Client: What is the target, and where is the binding site?

Consultant: It is a lipocalin/cytosolic fatty-acid binding domain-containing protein from Marivivens, possibly just one domain of it. The site combines a helix, neighbouring strands and several loops. All structures and binding outcomes here are computed, not measured.

Client: These are the sequences, with a 64-residue minibinder as the first parent, meaning the best design so far.

Target: MKSFLALSVLCASLIACAKAGPETITSYRDRSVPIASRAVFDPAAFEGNWRIIAGFPNADTPDCDPVLSVDRTMILTGCSGGNAYAGGPARYLGQGRYTVDADPMWVLWLAEDGQAAVIGTPDGSMGAILARDTISADRYRAAVTMLEFNGYKTDYLQRY

Starting binder: MLEEIIELYKNMPEPQKKAMDKILKKYKESKSPEYKKDILEYFLNFLEEVKKGKGPISFEKEKE

In silico complex, binder last:
């Protein structure tokens, strides 16, 4: 009777497909597409706490509600109500560009009302949609569109 | 302002033009005023930055 054997093969195939998933991806961007930071940018407007609404998966992210804490000298990623698990010393380079623990972090969009932002990196290893609190469905779609303009493969975007 | 956007588009690298084509389609098809406002705001700021010589930087060709 082939029903259990066929089911077992399908389960093994699904597991194999999952192994080819996000943990083997080093860039979420088509890097032939130019990427643009906000060259006219006020870093004071970006400081403070952000909820990470969506991001591209990586091996360092715990299973929690991620939060980004932005200060002139320190940018940290942590769990809501918990300790930081990523980030470090920050330097602002101008034009919406930071280094965080020597890695680039670029602000691609900061809404005029200061309530939403999009971040990424030139190599495409990271990207995220940020909100101070909540984000409307329409604004979320606009943020996704902005990631797409910067070459991000938004099929991989995970909403937290 | 429209003539400047057309000129910006003509000068985009081909991969960026393809990205812009998809976004223009989404913009045209959307019935959401909030979506359209955010997208227009993003691109008007982008256009102003290019006019002032502060525009996008190609990652793969620029020395870091």
């Amino acid at each position: 009777m082939k029903s259990f054997l066929a089911l077992s093969v399908l389960c093994a195939s699904l597991i194999a497909c999952a192994k080819a998933g996000p943990e083997t991806i080093t860039s979420y961007r088509d890097r032939s597409v130019p990427i643009a930071s906000r060259a006219v940018f006020d870093p004071a407007a970006f400081e403070g706490n952000w909820r990470i609404i969506a991001g591209f998966p990586n091996a360092d992210t715990p299973d929690c509600d991620p939060v980004l804490s932005v200060d002139r000298t320190m940018i940290l990623t942590g769990c809501s109500g918990g300790n930081a698990y990523a980030g470090g010393p920050a330097r602002y380079l101008g034009q919406g560009r930071y280094t965080v623990d020597a890695d680039p972090m670029w602000v691609l969009w900061l809404a005029e009302d200061g309530q939403a932002a999009v971040i990424g990196t030139p190599d495409g290893s990271m990207g995220a949609i940020l909100a101070r609190d909540t984000i409307s469905a329409d604004r979320y779609r606009a943020a996704v569109t902005m990631l797409e303009f910067n070459g991000y493969k938004t099929d991989y975007l995970q909403r937290y | 302002m429209l003539e400047e956007i057309i000129e910006l588009y003509k000068n985009m690298p081909e991969p960026q033009k393809k990205a812009m084509d998809k976004i223009l389609k989404k913009y045209k098809e959307s019935k959401s005023p909030e979506y359209k406002k955010d997208i227009l705001e993003y691109f008007l700021n982008f256009l102003e930055e290019v006019k002032k010589g502060k525009g996008p930087i190609s990652f793969e060709k620029e020395k870091e």

The first round is Tyr35→Phe in the binder. What happens?

Consultant: Tyr35, in helix 3, lies against target Arg141, Ala142 and Thr145, hydrogen-bonding to the threonine. The substitution is predicted to be tolerated, and the parent stays. Phe keeps Arg141 and Ala142, so the hydroxyl seems dispensable.

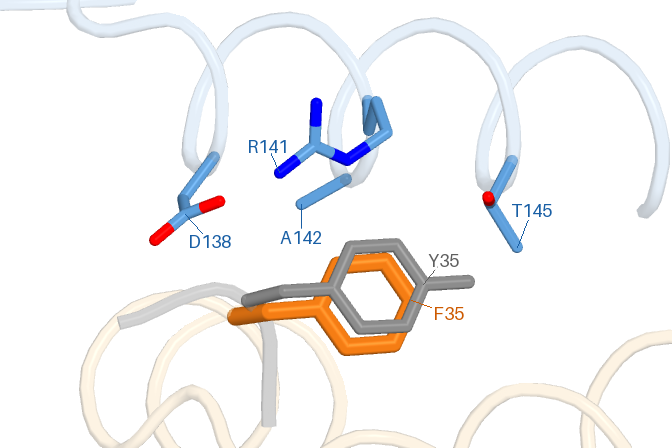
Tyr35→Phe near Arg141, Ala142 and Thr145, with the old side chain gray, the new one orange and target residues blue. Each close-up shows one of several predicted models, with close polar atoms joined by dashes; the discussion ignores those that don't recur across predictions.

Client: What about Ser58→Thr?

Consultant: This loop serine only grazes target Pro34. Predicted affinity is essentially unchanged. Thr sits more snugly against Pro34, apparently too small a gain to matter.

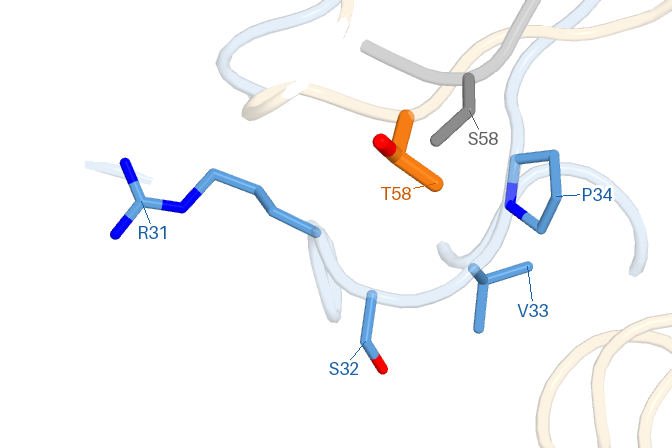
Ser58→Thr near target Ser32, Val33 and Pro34.

Client: And Tyr35→Phe + Phe59→Gly?

Consultant: Tyr35 meets the target helix as before, while Phe59, in helix 4, rests on target Arg31, Pro122 and Asp123. The pair is level with the parent by the score. Phe35 holds the helix and Gly59 hardly reaches the target, suggesting that the ring at 59 contributes little.

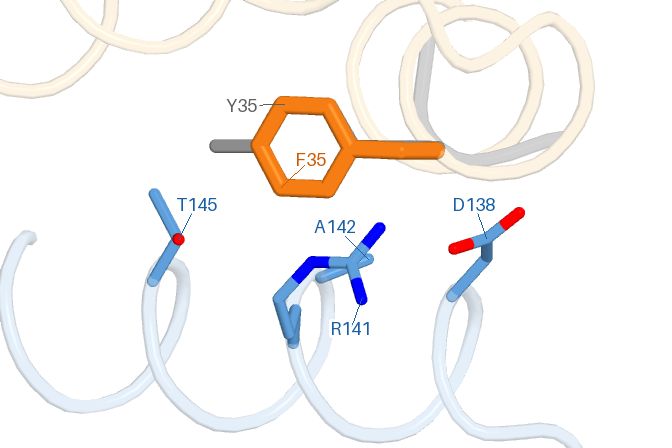
Tyr35→Phe near target Arg141, Ala142 and Thr145.

Client: How does Tyr35→Ile fare?

Consultant: It replaces the ring lying along target Arg141, Ala142 and Thr145, and is predicted to weaken binding. Ile touches target Asp138 and Arg139 instead, and binder Lys26 loses its salt bridge to target Glu148. A short, branched side chain probably cannot cover the helix as either aromatic does.

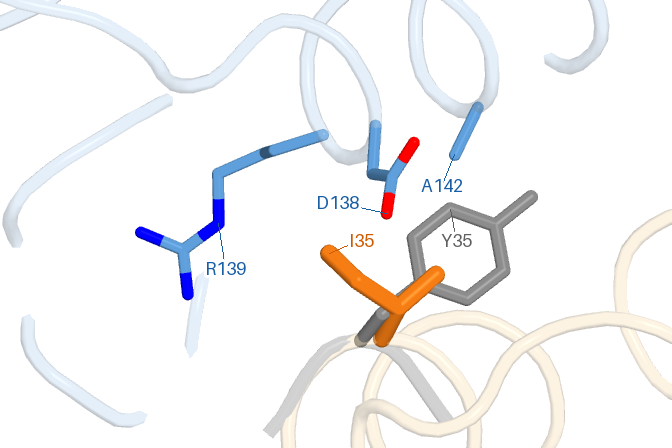
Tyr35→Ile near target Asp138, Arg139 and Ala142, with the old binder overlaid on the new pose.

Client: What of Tyr42→Trp + Phe59→Lys?

Consultant: Tyr42, in helix 3, nestles against target Trp109, Met146 and Phe149 and hydrogen-bonds to Asn150; Phe59 contacts target Arg31, Pro122 and Asp123. Predicted affinity stays about the same, so neither is kept. Trp loses the hydrogen bond but covers the same hydrophobic patch, which may be what counts. Lys59 just brushes Arg31.

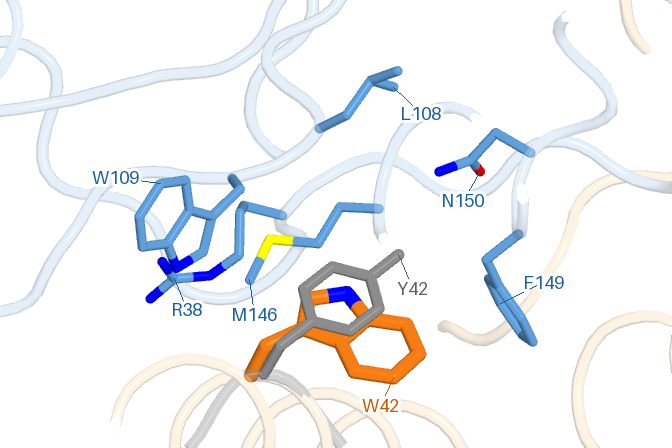
Tyr42→Trp near target Trp109, Met146, Phe149 and Asn150.

Client: And Tyr42→Leu + Asn45→Asp?

Consultant: Tyr42 covers that patch, and Asn45, a turn further on, skims target Arg38. This design is inferior by the score. Asp45 gains a salt bridge to Arg38, but Leu42 retains only target Met146, and binder Ile57 loses its backbone hydrogen bond to target Ile35. Reduced aromatic coverage is a plausible cause, though the substitutions cannot be separated.

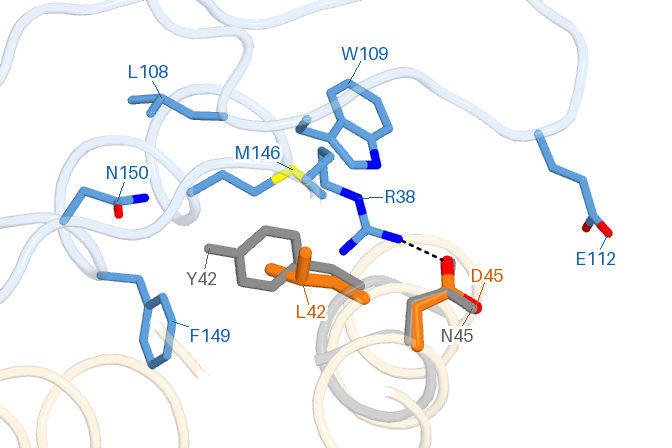
Tyr42→Leu + Asn45→Asp near target Arg38, Trp109, Met146 and Phe149.

Client: What does Glu60→Gln do?

Consultant: Glu60, in helix 4, forms a salt bridge with target Arg31. Neutralizing it is predicted to be tolerated. Gln lies loosely near target Arg97 and Trp106, and binder Ile57 again loses its backbone bond, so neither interaction looks essential.

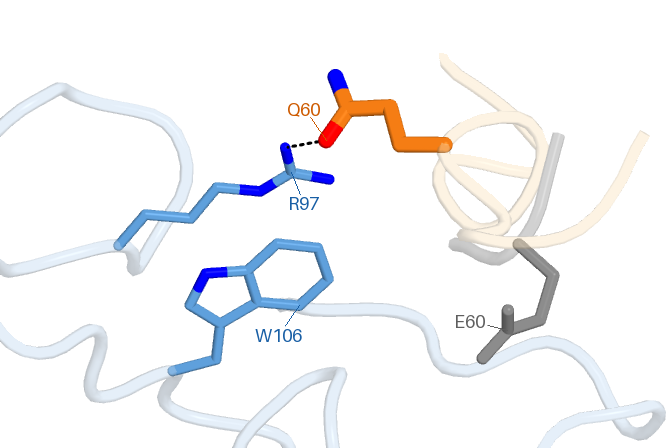
Glu60→Gln near target Arg97 and Trp106, with the old binder overlaid.

Client: And Pro56→Val?

Consultant: This loop proline leans on target Ala36. The score shows no real difference. Val makes only glancing contact with that target loop, so proline's rigidity seems unnecessary here.

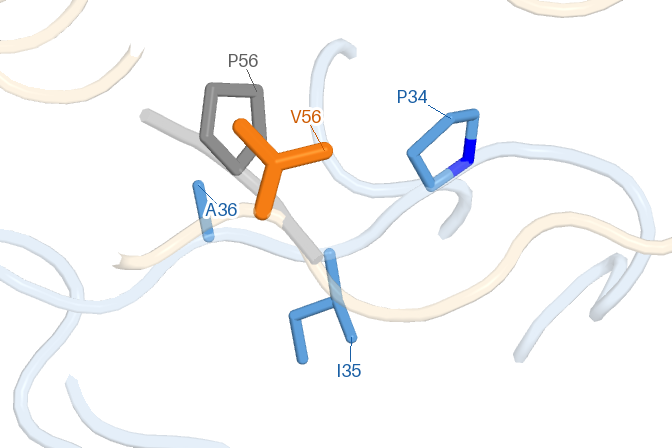
Pro56→Val near target Pro34, Ile35 and Ala36.

Client: What happens with Ala19→Leu?

Consultant: Ala19, in helix 2, touches target Phe149. Predicted affinity is higher, and this becomes the parent. Leu also contacts Phe149, probably burying more of its ring. The neighbours adjust: binder Lys26 reaches target Thr145 and Phe149, while binder Pro15 moves from target Ser32 and Val33 to Pro34.

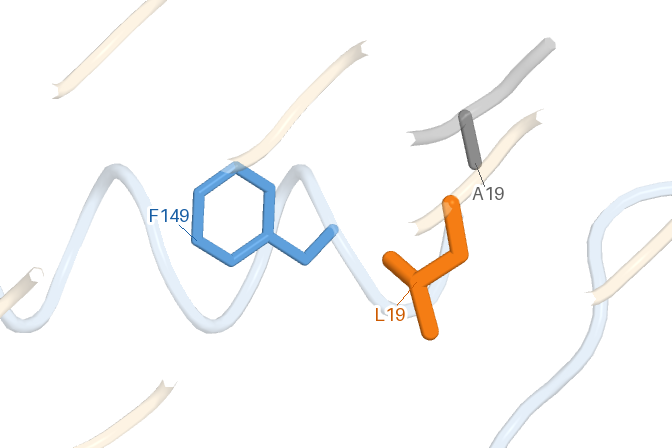
Ala19→Leu beside target Phe149, with the old binder overlaid.

Client: What about Tyr35→Gln + Asn45→Trp?

Consultant: Tyr35 still lies along the target helix, and Asn45 now rests against target Arg38. Predicted affinity is far lower. The complex cannot be modelled reliably, so there are no new contacts to interpret. Losing the aromatic ring at 35, crowding at 45, or both could be responsible.

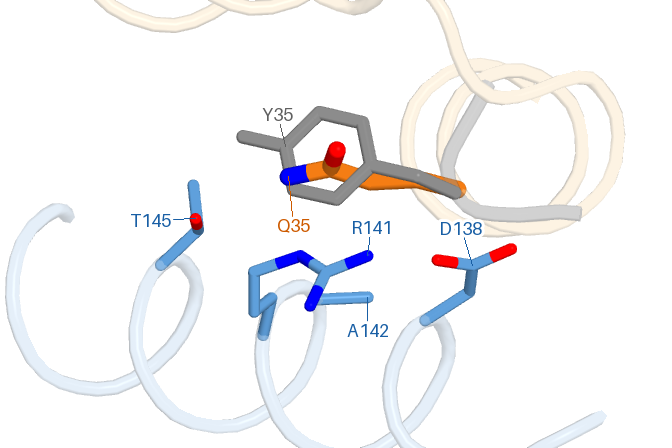
Tyr35→Gln near target Arg141, Ala142 and Thr145.

Client: And Phe59→Gly alone?

Consultant: In this parent, Phe59 touches target Pro34. Removing the ring leaves predicted binding about where it was. Gly only skims target Ile35 and Pro122, further evidence that this side chain matters little.

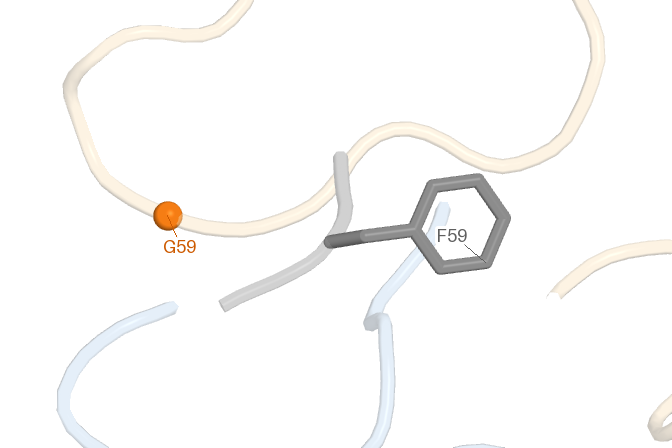
Phe59→Gly with the old binder overlaid and no target residue close enough to draw.

Client: How does Asn45→Pro fare?

Consultant: Asn45 meets target Arg38 from within helix 3. The substitution is predicted to be severely damaging. Pro still touches Arg38, but the pose shifts and binder Lys26 leaves target Thr145 and Phe149. Proline cannot donate a backbone hydrogen bond and probably distorts this central helix.

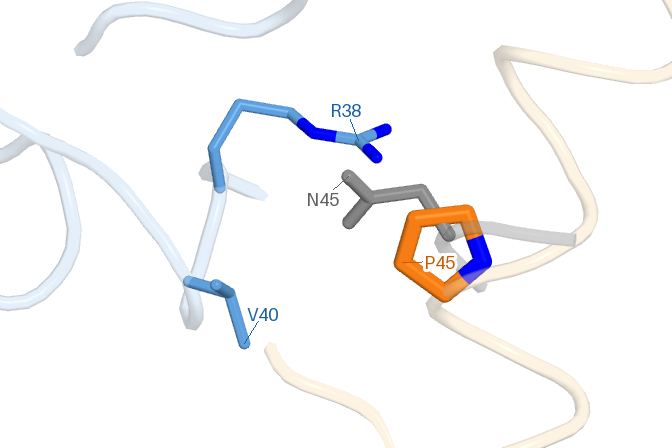
Asn45→Pro near target Arg38 and Val40.

Client: What of Glu34→Asp + Asp38→Val?

Consultant: Both are in helix 3. Glu34 hydrogen-bonds to target Ser136, close to the like-charged Asp138; Asp38 touches target Trp109 and forms a salt bridge with Arg139. Together they are predicted to weaken binding greatly. The shorter Asp34 loses Ser136 yet stays near Asp138, and Val38 trades the salt bridge for contact with target Ala142 and Met146. Extra hydrophobic contact apparently cannot replace these polar links, though either substitution might dominate.

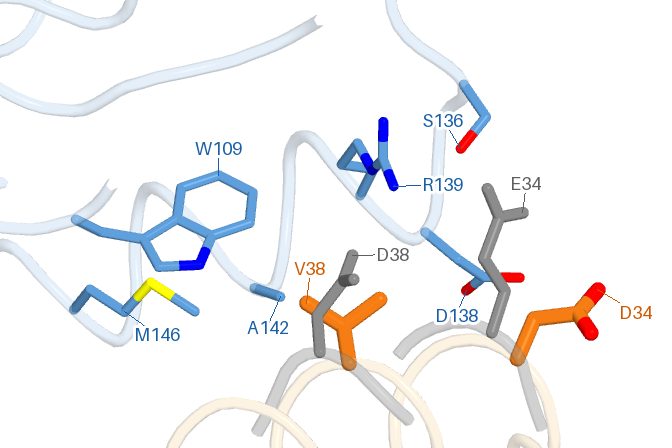
Glu34→Asp + Asp38→Val near target Trp109, Ser136, Asp138 and Arg139.

Client: And Pro56→Ser?

Consultant: Here Pro56 sits against target Gln95. The change is predicted to be neutral. Ser has only faint contact with target Ile35, Arg97 and Trp106; as with Val, the position appears permissive.

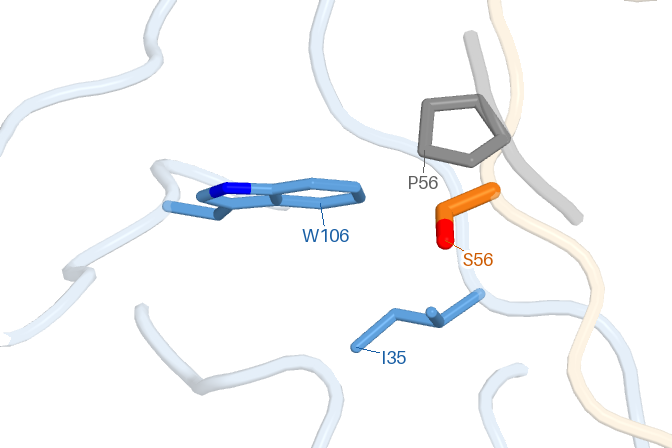
Pro56→Ser near target Ile35 and Trp106, with the old binder overlaid.

Client: What does Glu62→Leu do?

Consultant: Glu62, in helix 4, touches target Ser32. The substitution is predicted to strengthen binding and joins Leu19 in the parent. Leu settles against target Trp106 and Pro122, nonpolar surfaces that likely suit it better than they would a carboxylate. Binder Phe59 also regains target Arg31.

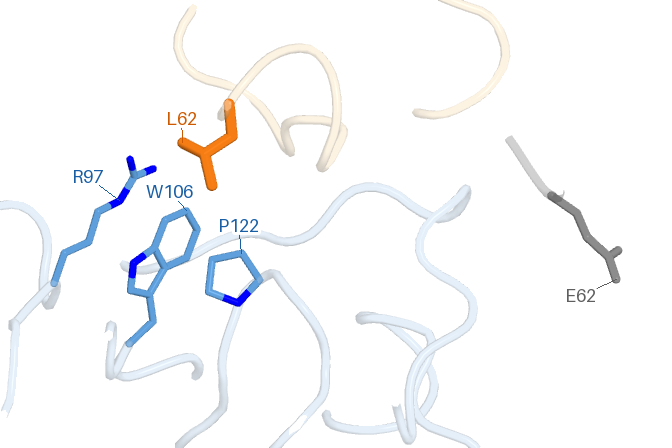
Glu62→Leu near target Arg97, Trp106 and Pro122, with the old binder overlaid.

Client: And Ile23→Met + Glu49→Leu?

Consultant: Ile23, in helix 2, contacts target Phe149, and Glu49, in helix 3, contacts target Ala39. The pair is predicted to be advantageous, and both are kept. Met stays on Phe149, while Leu spans target Arg38 and Ala39. Binder Lys37 gains a salt bridge to target Glu112, and binder Phe59 a backbone hydrogen bond to target Arg31. Closer nonpolar packing may explain the gain, but neither substitution can be credited alone.

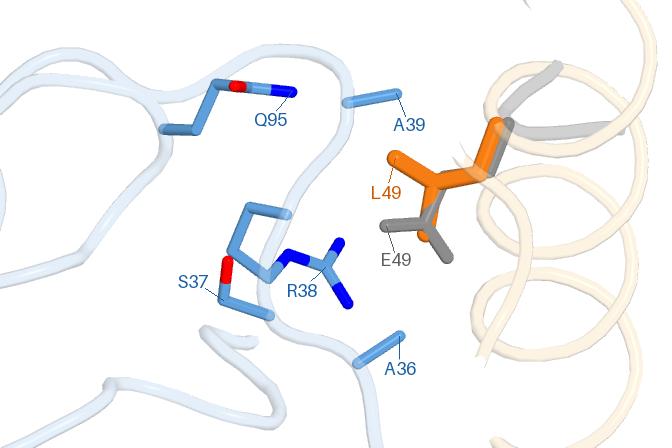
Glu49→Leu near target Ser37, Arg38 and Ala39.

Client: Which design is best overall?

Consultant: The one with Ala19→Leu + Ile23→Met + Glu49→Leu + Glu62→Leu. It is far superior to the start by the score, and its interface is modelled with confidence.

Final binder: MLEEIIELYKNMPEPQKKLMDKMLKKYKESKSPEYKKDILEYFLNFLELVKKGKGPISFEKLKE

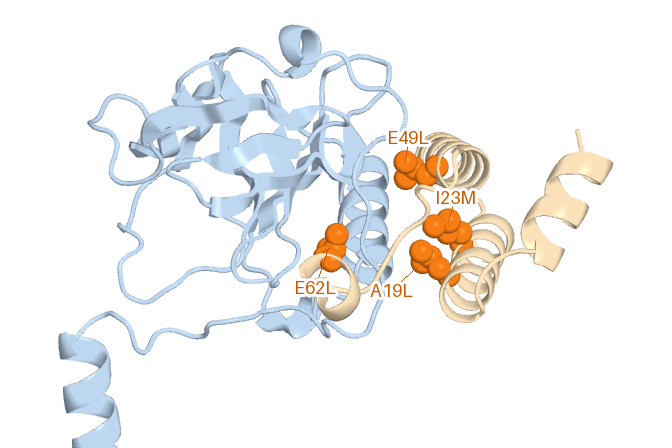
The final complex, with the target pale blue, the binder pale orange and side chains that differ from the start as orange spheres.

Client: What does this target want from a binder?

Consultant: The predictions favor an intact helix 3 carrying aromatic side chains at binder 35, against the target helix, and probably at 42, over target Trp109, Met146 and Phe149. They favor keeping binder Glu34 and Asp38, which reach target Ser136 and Arg139. Around this core, they favor leucine at binder 19 against target Phe149 and at 62 against target Trp106 and Pro122, plus Met23 and Leu49 as a pair. Binder positions 56, 58, 59 and 60 appear forgiving. The changes to avoid, by these predictions, are proline at 45, isoleucine at 35, and combinations that remove the ring at 35 or 42 or the polar links at 34 and 38.